The target is a DUF3010 domain-containing protein from Gammaproteobacteria: MKICAVELRSNEAIVCLLSLKDGLFDLPQCRTQKFIMQDSLDNEQMRDFQFAFKKLLDDYKVERVVIRTRETRGKFAGSSVGFKLESAIQLIEGLEVDFMTNADIKQKLKRNPMGIDFRATGLRQFQEAAFTTGYAYLGKY

The starting minibinder had 63 residues: QEEYEEKRSVLISPDGIIMIYTKPDSDGLVDAYIYSPKTKKEYPLRGTKEEAKELLKELEKEQ

A model of the two together, with the target as the first chain:
Amino acid sequence: MKICAVELRSNEAIVCLLSLKDGLFDLPQCRTQKFIMQDSLDNEQMRDFQFAFKKLLDDYKVERVVIRTRETRGKFAGSSVGFKLESAIQLIEGLEVDFMTNADIKQKLKRNPMGIDFRATGLRQFQEAAFTTGYAYLGKY
Amino acid sequence: QEEYEEKRSVLISPDGIIMIYTKPDSDGLVDAYIYSPKTKKEYPLRGTKEEAKELLKELEKEQ
Repeated sequence: MKICAVELRSNEAIVCLLSLKDGLFDLPQCRTQKFIMQDSLDNEQMRDFQFAFKKLLDDYKVERVVIRTRETRGKFAGSSVGFKLESAIQLIEGLEVDFMTNADIKQKLKRNPMGIDFRATGLRQFQEAAFTTGYAYLGKY
Repeated sequence: QEEYEEKRSVLISPDGIIMIYTKPDSDGLVDAYIYSPKTKKEYPLRGTKEEAKELLKELEKEQ
């Protein structure tokens, strides 16, 4: 199963494509590491984001999106722009979207320790949270 | 062309053995590079993706 793991941070949707087959994690080449929203009050920019995100999924034959959740309230609540981007992804017609909480990720990593140095993946450092989310989601336990 | 090199595909075992590989050519062959962090040995090969995966799985057994 090929997934697109997503971390929503500030005005960015950070992505990492990942699949698990035969006990091996495959990180396919991907042309896009993140999407940046300049003005979320611009309807055309929001539609362009949704279209570009869907096109990425279609071009790479992604089966499912997995989004790392953020708090909606309190000192550490996620940004409002991030929640708008999350909604735009959820509303893509026909798309399967799942969520991973920080607790879900921690529990999965406790049961499936990651024995790899992230630097060896070749991913950009800002993609680490998205990668970790996808790794935890795909883990057997 | 650092962006192009960063966009190569990567296959990773949970134990941290890494294979970096190219798109298949017209004959279905990839250039693959496998690294075992425990032994610090490198294994370049040219073959099918499945042939390279078989070597990676053999290296897992030796760890």

The binder's first strand paired with the target strand running from Leu24 to Leu27. Binder lysines met the target's acidic Asp22 and Asp26, while binder isoleucines reached its Ile116, Ala120 and Thr121. All structures and binding changes here are computational predictions, not laboratory observations.

## Candidate 1: V10W

Binder Val10, on the first strand, lay against target Leu27 and hydrogen-bonded to its backbone. Predicted binding under V10W was impaired. The binder could no longer be placed reliably, perhaps because tryptophan was too bulky beside the paired strands.

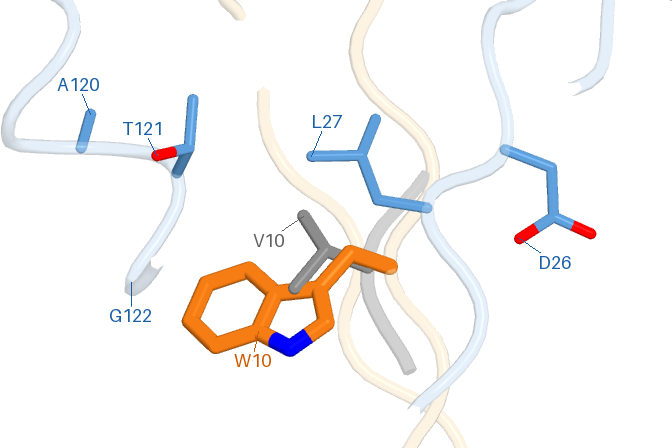
V10W near target Leu27 and Thr121, with the old side chain gray, the new one orange and target residues blue. Only one of the repeated predictions is pictured each time, with dashes for its possible hydrogen bonds; only those that persist from model to model count as bonds in the text.

## Candidate 2: I20F/K57L

Binder Ile20, on the second strand, had no lasting target contact, and helical Lys57 grazed target Asp22 and Leu24. Under I20F/K57L, computed affinity rose, and this became the parent sequence. Leu57 settled against target Leu24, while Phe20 brushed target Ala120. Covering Leu24 with a nonpolar side chain may have helped, though neither substitution was tested alone.

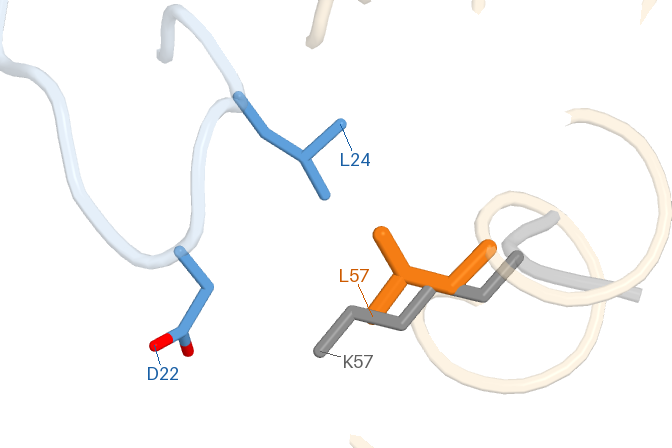
K57L beside target Asp22 and Leu24.

## Candidate 3: K23L/L56S

The binder's loop residue Lys23 had no regular target partner, while its helical Leu56 rested on target Leu24. The K23L/L56S form was predicted to grip far less tightly. No dependable complex emerged. Small, polar serine probably left Leu24 poorly covered, although K23L may have contributed.

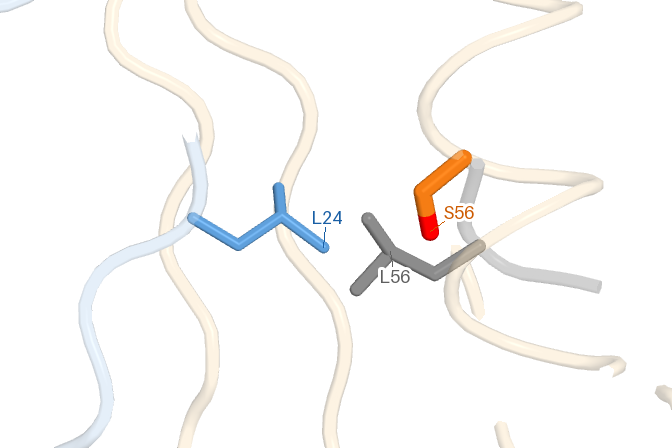
L56S beside target Leu24.

## Candidate 4: S9P/K49L

Binder Ser9 touched target Pro28 and hydrogen-bonded to the Gln29 backbone, and binder Lys49 formed a salt bridge with target Asp26. The modelled interface after S9P/K49L was plausibly less stable, and its geometry was uncertain. Proline can distort a strand and leucine cannot pair with a charge, so either could be responsible.

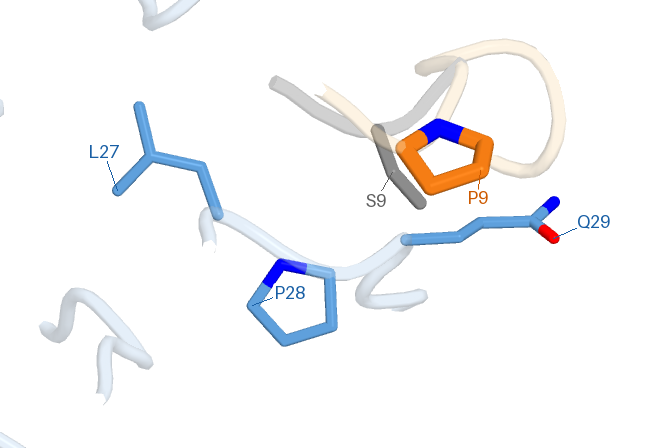
S9P near target Leu27, Pro28 and Gln29.

## Candidate 5: V10L

In the parent sequence, Val10 offered only its backbone hydrogen bond to target Leu27. Per the model, binding after V10L moved upward, and the substitution was kept. Leu10 retained that bond and nestled among target Leu27, Thr121 and Leu123. Leucine apparently reached farther into this largely nonpolar patch than valine, without tryptophan's bulk.

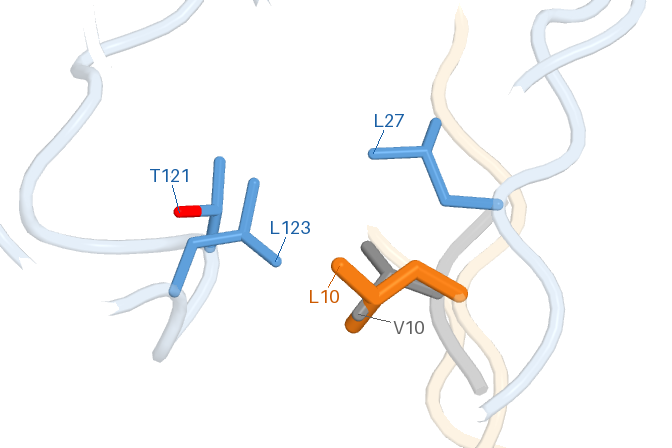
V10L among target Leu27, Thr121 and Leu123.

## Candidate 6: P37E

Pro37 sat in a binder loop with no persistent target contact. All told, the P37E variant was predicted to bind more strongly, and it became the parent sequence. Glu37 lay against target Ile116 and hydrogen-bonded to the Asp117 backbone, likely adding an anchor, since carboxylates suit backbone amides. Elsewhere, binder Pro14 gained contact with target Phe25, and binder Ile18 left target Ala120.

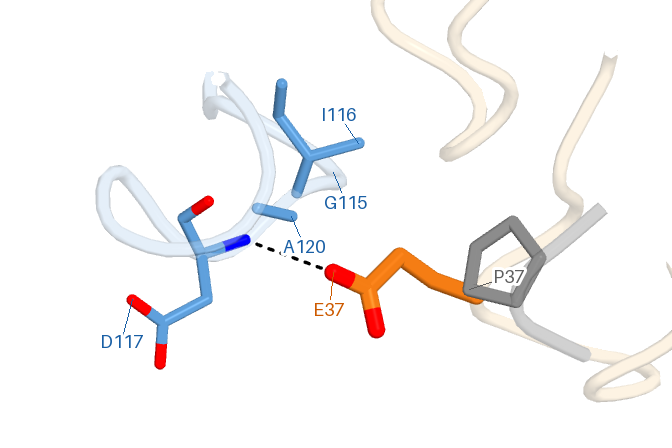
P37E near target Ile116 and Asp117.

## Candidate 7: K7G/L11V

Binder Lys7, in a loop, skimmed target Gln29, and first-strand Leu11 pressed on target Leu24 and Asp26. Modelled binding under K7G/L11V was impaired. Both new residues kept those partners, but binder Leu10 lost target Leu123, and binder Lys53 switched its salt bridge from target Asp22 to Asp26. These indirect shifts may explain the decline.

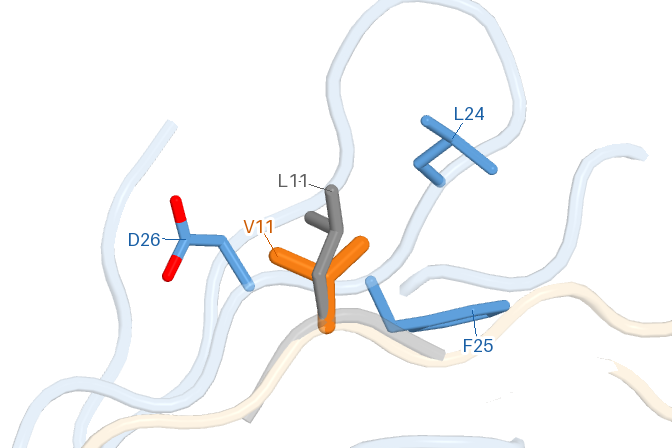
L11V beside target Leu24, Phe25 and Asp26.

## Candidate 8: L10F/K53E

Binder Leu10 touched target Leu27, Thr121 and Leu123, while helical Lys53 paired with target Asp22 and leaned on Leu24. Under L10F/K53E, predicted affinity fell sharply, leaving no trustworthy bound structure. Glutamate probably repelled Asp22, and the rigid phenylalanine ring may have fitted poorly, but their effects cannot be separated.

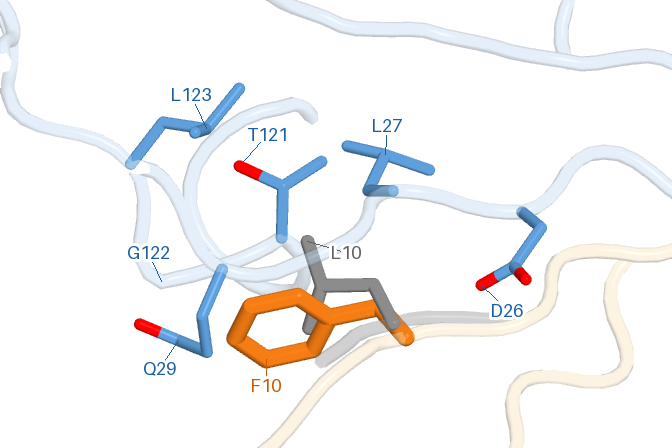
L10F near target Leu27, Thr121 and Leu123.

## Candidate 9: E2P/L11V

Glu2, near the binder's N-terminus, had no stable target contact, while Leu11 met target Leu24 and Asp26. The E2P/L11V form was expected to grip less tightly. Pro2 stayed off the interface and Val11 kept leucine's partners, yet binder Lys53 again traded target Asp22 for Asp26. The repeat suggested that L11V was responsible.

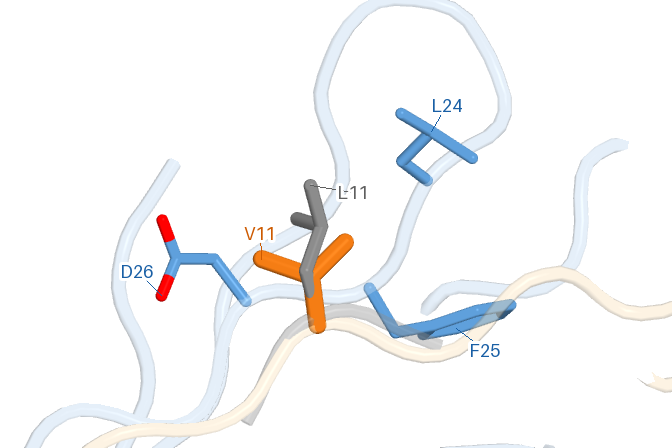
L11V against target Leu24 through Asp26.

## Candidate 10: K53F/L57V

On the binder helix, Lys53 and Leu57 both covered target Leu24, with Lys53 also bridging to target Asp22. The computed interface after K53F/L57V was plausibly much less stable, with no clear docking arrangement. Losing the charge pair, shortening the leucine or both could account for this.

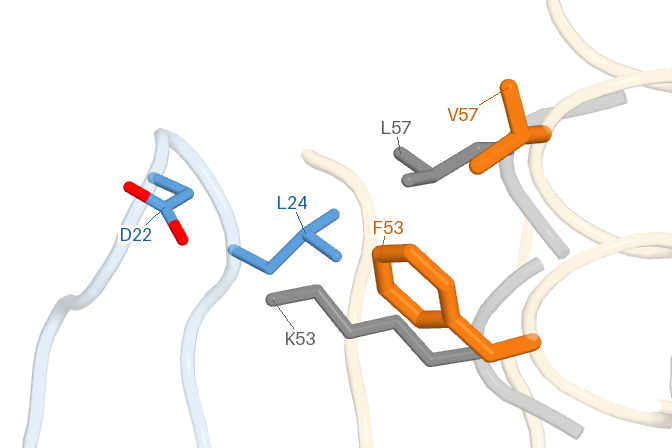
K53F/L57V beside target Asp22 and Leu24.

## Candidate 11: Y4T/P14F

In the binder's loops, Tyr4 had no consistent partner, while Pro14 touched target Phe25 and shared a backbone hydrogen bond with target Gly115. Per the model, binding after Y4T/P14F moved steeply downward.

Thr4 remained unengaged. Phe14 kept proline's contacts and added target Leu20, Gly23, Asn112 and Tyr135, but binder Leu10, Leu11 and Lys53 lost their links to target Leu123, Leu24 and Asp22, respectively. The ring may have gained its contacts by nudging the binder out of position, though Y4T was not excluded as a cause.

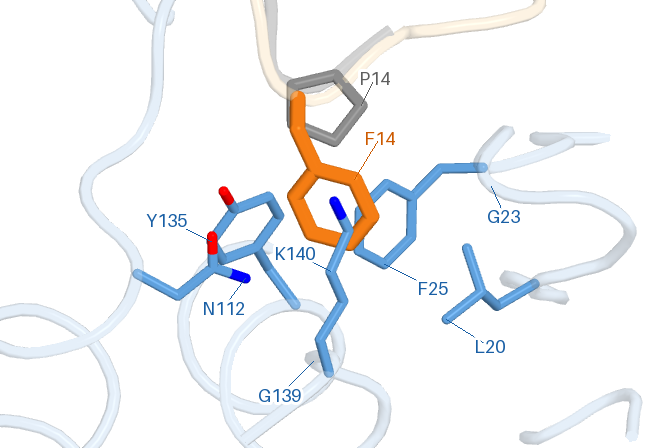
P14F among target Leu20, Gly23, Phe25, Asn112 and Tyr135.

## Candidate 12: L11V

Binder Leu11, resting on target Leu24 and Asp26, was now changed alone. Overall, the L11V variant was predicted to bind more weakly. Val11 touched the same residues and binder Ile18 regained target Ala120, but the salt bridge to target Asp22 disappeared again. Shorter, beta-branched valine probably altered how the neighboring helix sat.

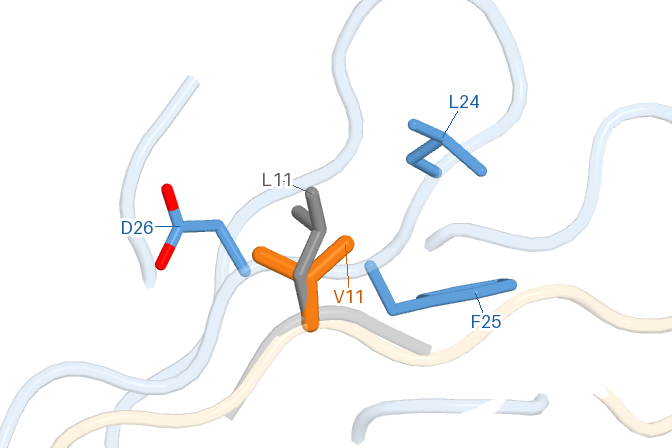
L11V facing target Leu24, Phe25 and Asp26.

## Candidate 13: Y21G

Tyr21, on the binder's second strand, hydrogen-bonded to target Asp26. Predicted binding under Y21G was severely impaired, and the binder's placement became uncertain. Glycine lacks the hydroxyl and tends to destabilize strands, so both the interface and the fold may have suffered.

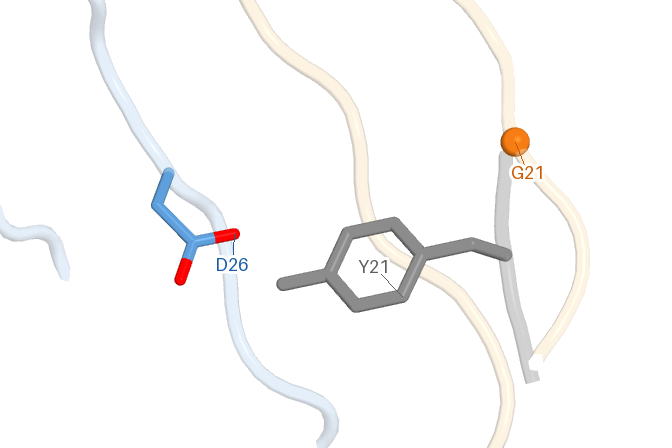
Y21G beside target Asp26.

## Candidate 14: E37N

Binder Glu37 held target Ile116 and the Asp117 backbone. Under E37N, computed affinity dropped substantially. Asn37 gave up both contacts and hydrogen-bonded to the backbone of target Gly115 instead. The shorter, neutral side chain seemingly lacked the reach or charge that suited this target loop.

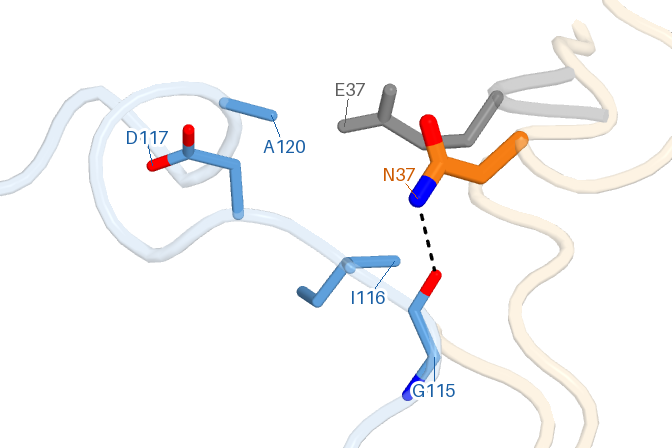
E37N near target Gly115, Ile116 and Asp117.

## Candidate 15: E6K/K7G

The binder's loop residues Glu6 and Lys7 both made only glancing contact with target Gln29. The E6K/K7G form was predicted to grip more tightly and became the parent sequence. Lys6 had no lasting partner, and Gly7 still grazed Gln29, so the contacts did not explain the gain.

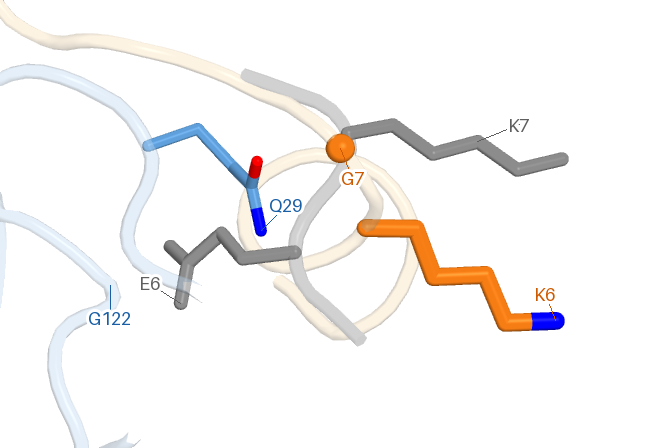
E6K/K7G near target Gln29 and Gly122.

## Candidate 16: L11V/I17V

Binder Leu11 sat against target Leu24 and Asp26, while second-strand Ile17 brushed target Ile116. The modelled interface after L11V/I17V was plausibly far less stable.

Val11 kept its partners, but Val17 lost contact. Binder Leu10 left target Leu123, binder Ile18 left target Thr121, and binder Lys53 again swung from target Asp22 to Asp26, although binder Tyr4 gained target Gly122. Trimming Ile17 may have compounded the cost of L11V.

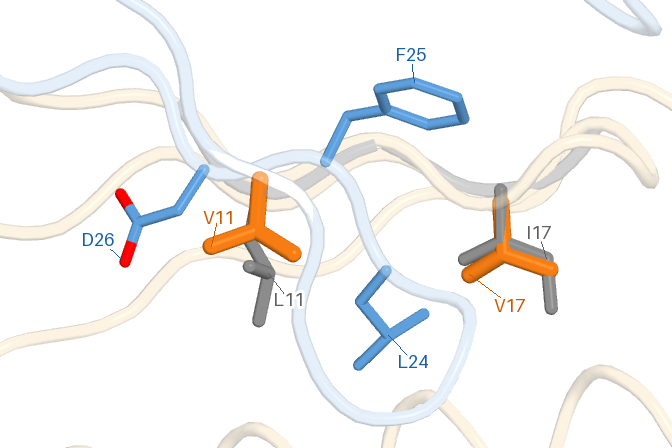
L11V/I17V with target Leu24, Phe25 and Asp26.

## Candidate 17: K40G

Lys40, on the binder's fourth strand, had no sustained target contact. Per the model, binding after K40G moved neither up nor down appreciably, and the parent sequence stayed. Gly40 was equally unengaged, which probably explains the tolerance, although binder Ile18 picked up target Ile116.

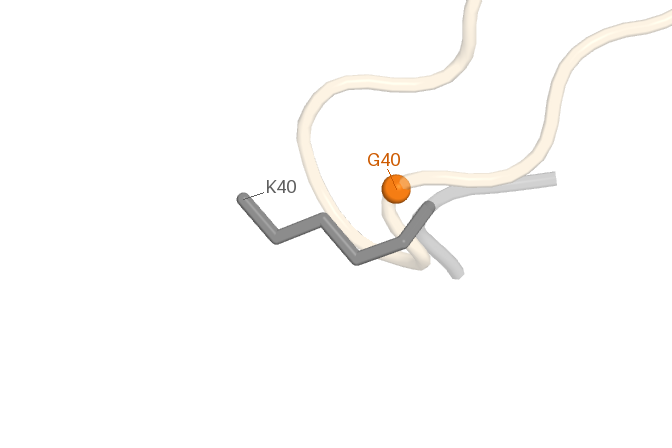
K40G, with no target residue close enough to be drawn.

## What the target wants

The best design combined E6K/K7G/V10L/I20F/P37E/K57L and was predicted to bind far better than the start, with a confidently modelled interface: QEEYEKGRSLLISPDGIIMFYTKPDSDGLVDAYIYSEKTKKEYPLRGTKEEAKELLLELEKEQ

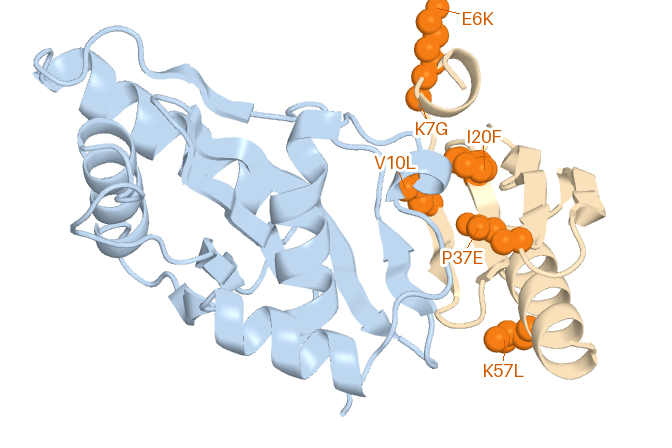
The final complex, with the target pale blue, the binder pale orange and side chains that differ from the start as orange spheres.

The predictions favor a binder strand whose positions 10 and 12 pair with the backbone of target Leu27 and Phe25, with binder Ile12 against target Ile116 and Phe131. Leucine is preferred over valine at binder positions 10 and 11. Around target Leu24, the favored binder places Leu56 and Leu57, flanked by Lys53 for target Asp22 and by Lys49 and Tyr21 for target Asp26. Binder Glu37 and Pro14 hold the target loop from Gly115 to Asp117, while binder Ile18 and Phe20 cover target Thr121.

Single substitutions in the binder argue against tryptophan at 10, valine at 11, glycine at 21 and asparagine at 37. Paired ones caution, less directly, against proline at 9, phenylalanine at 10 or 14, shrinking Leu56 or Leu57, and replacing Lys49 or Lys53. Overall, the predictions favor medium-sized aliphatic side chains on the nonpolar patches, with the surrounding salt bridges and hydrogen bonds left intact.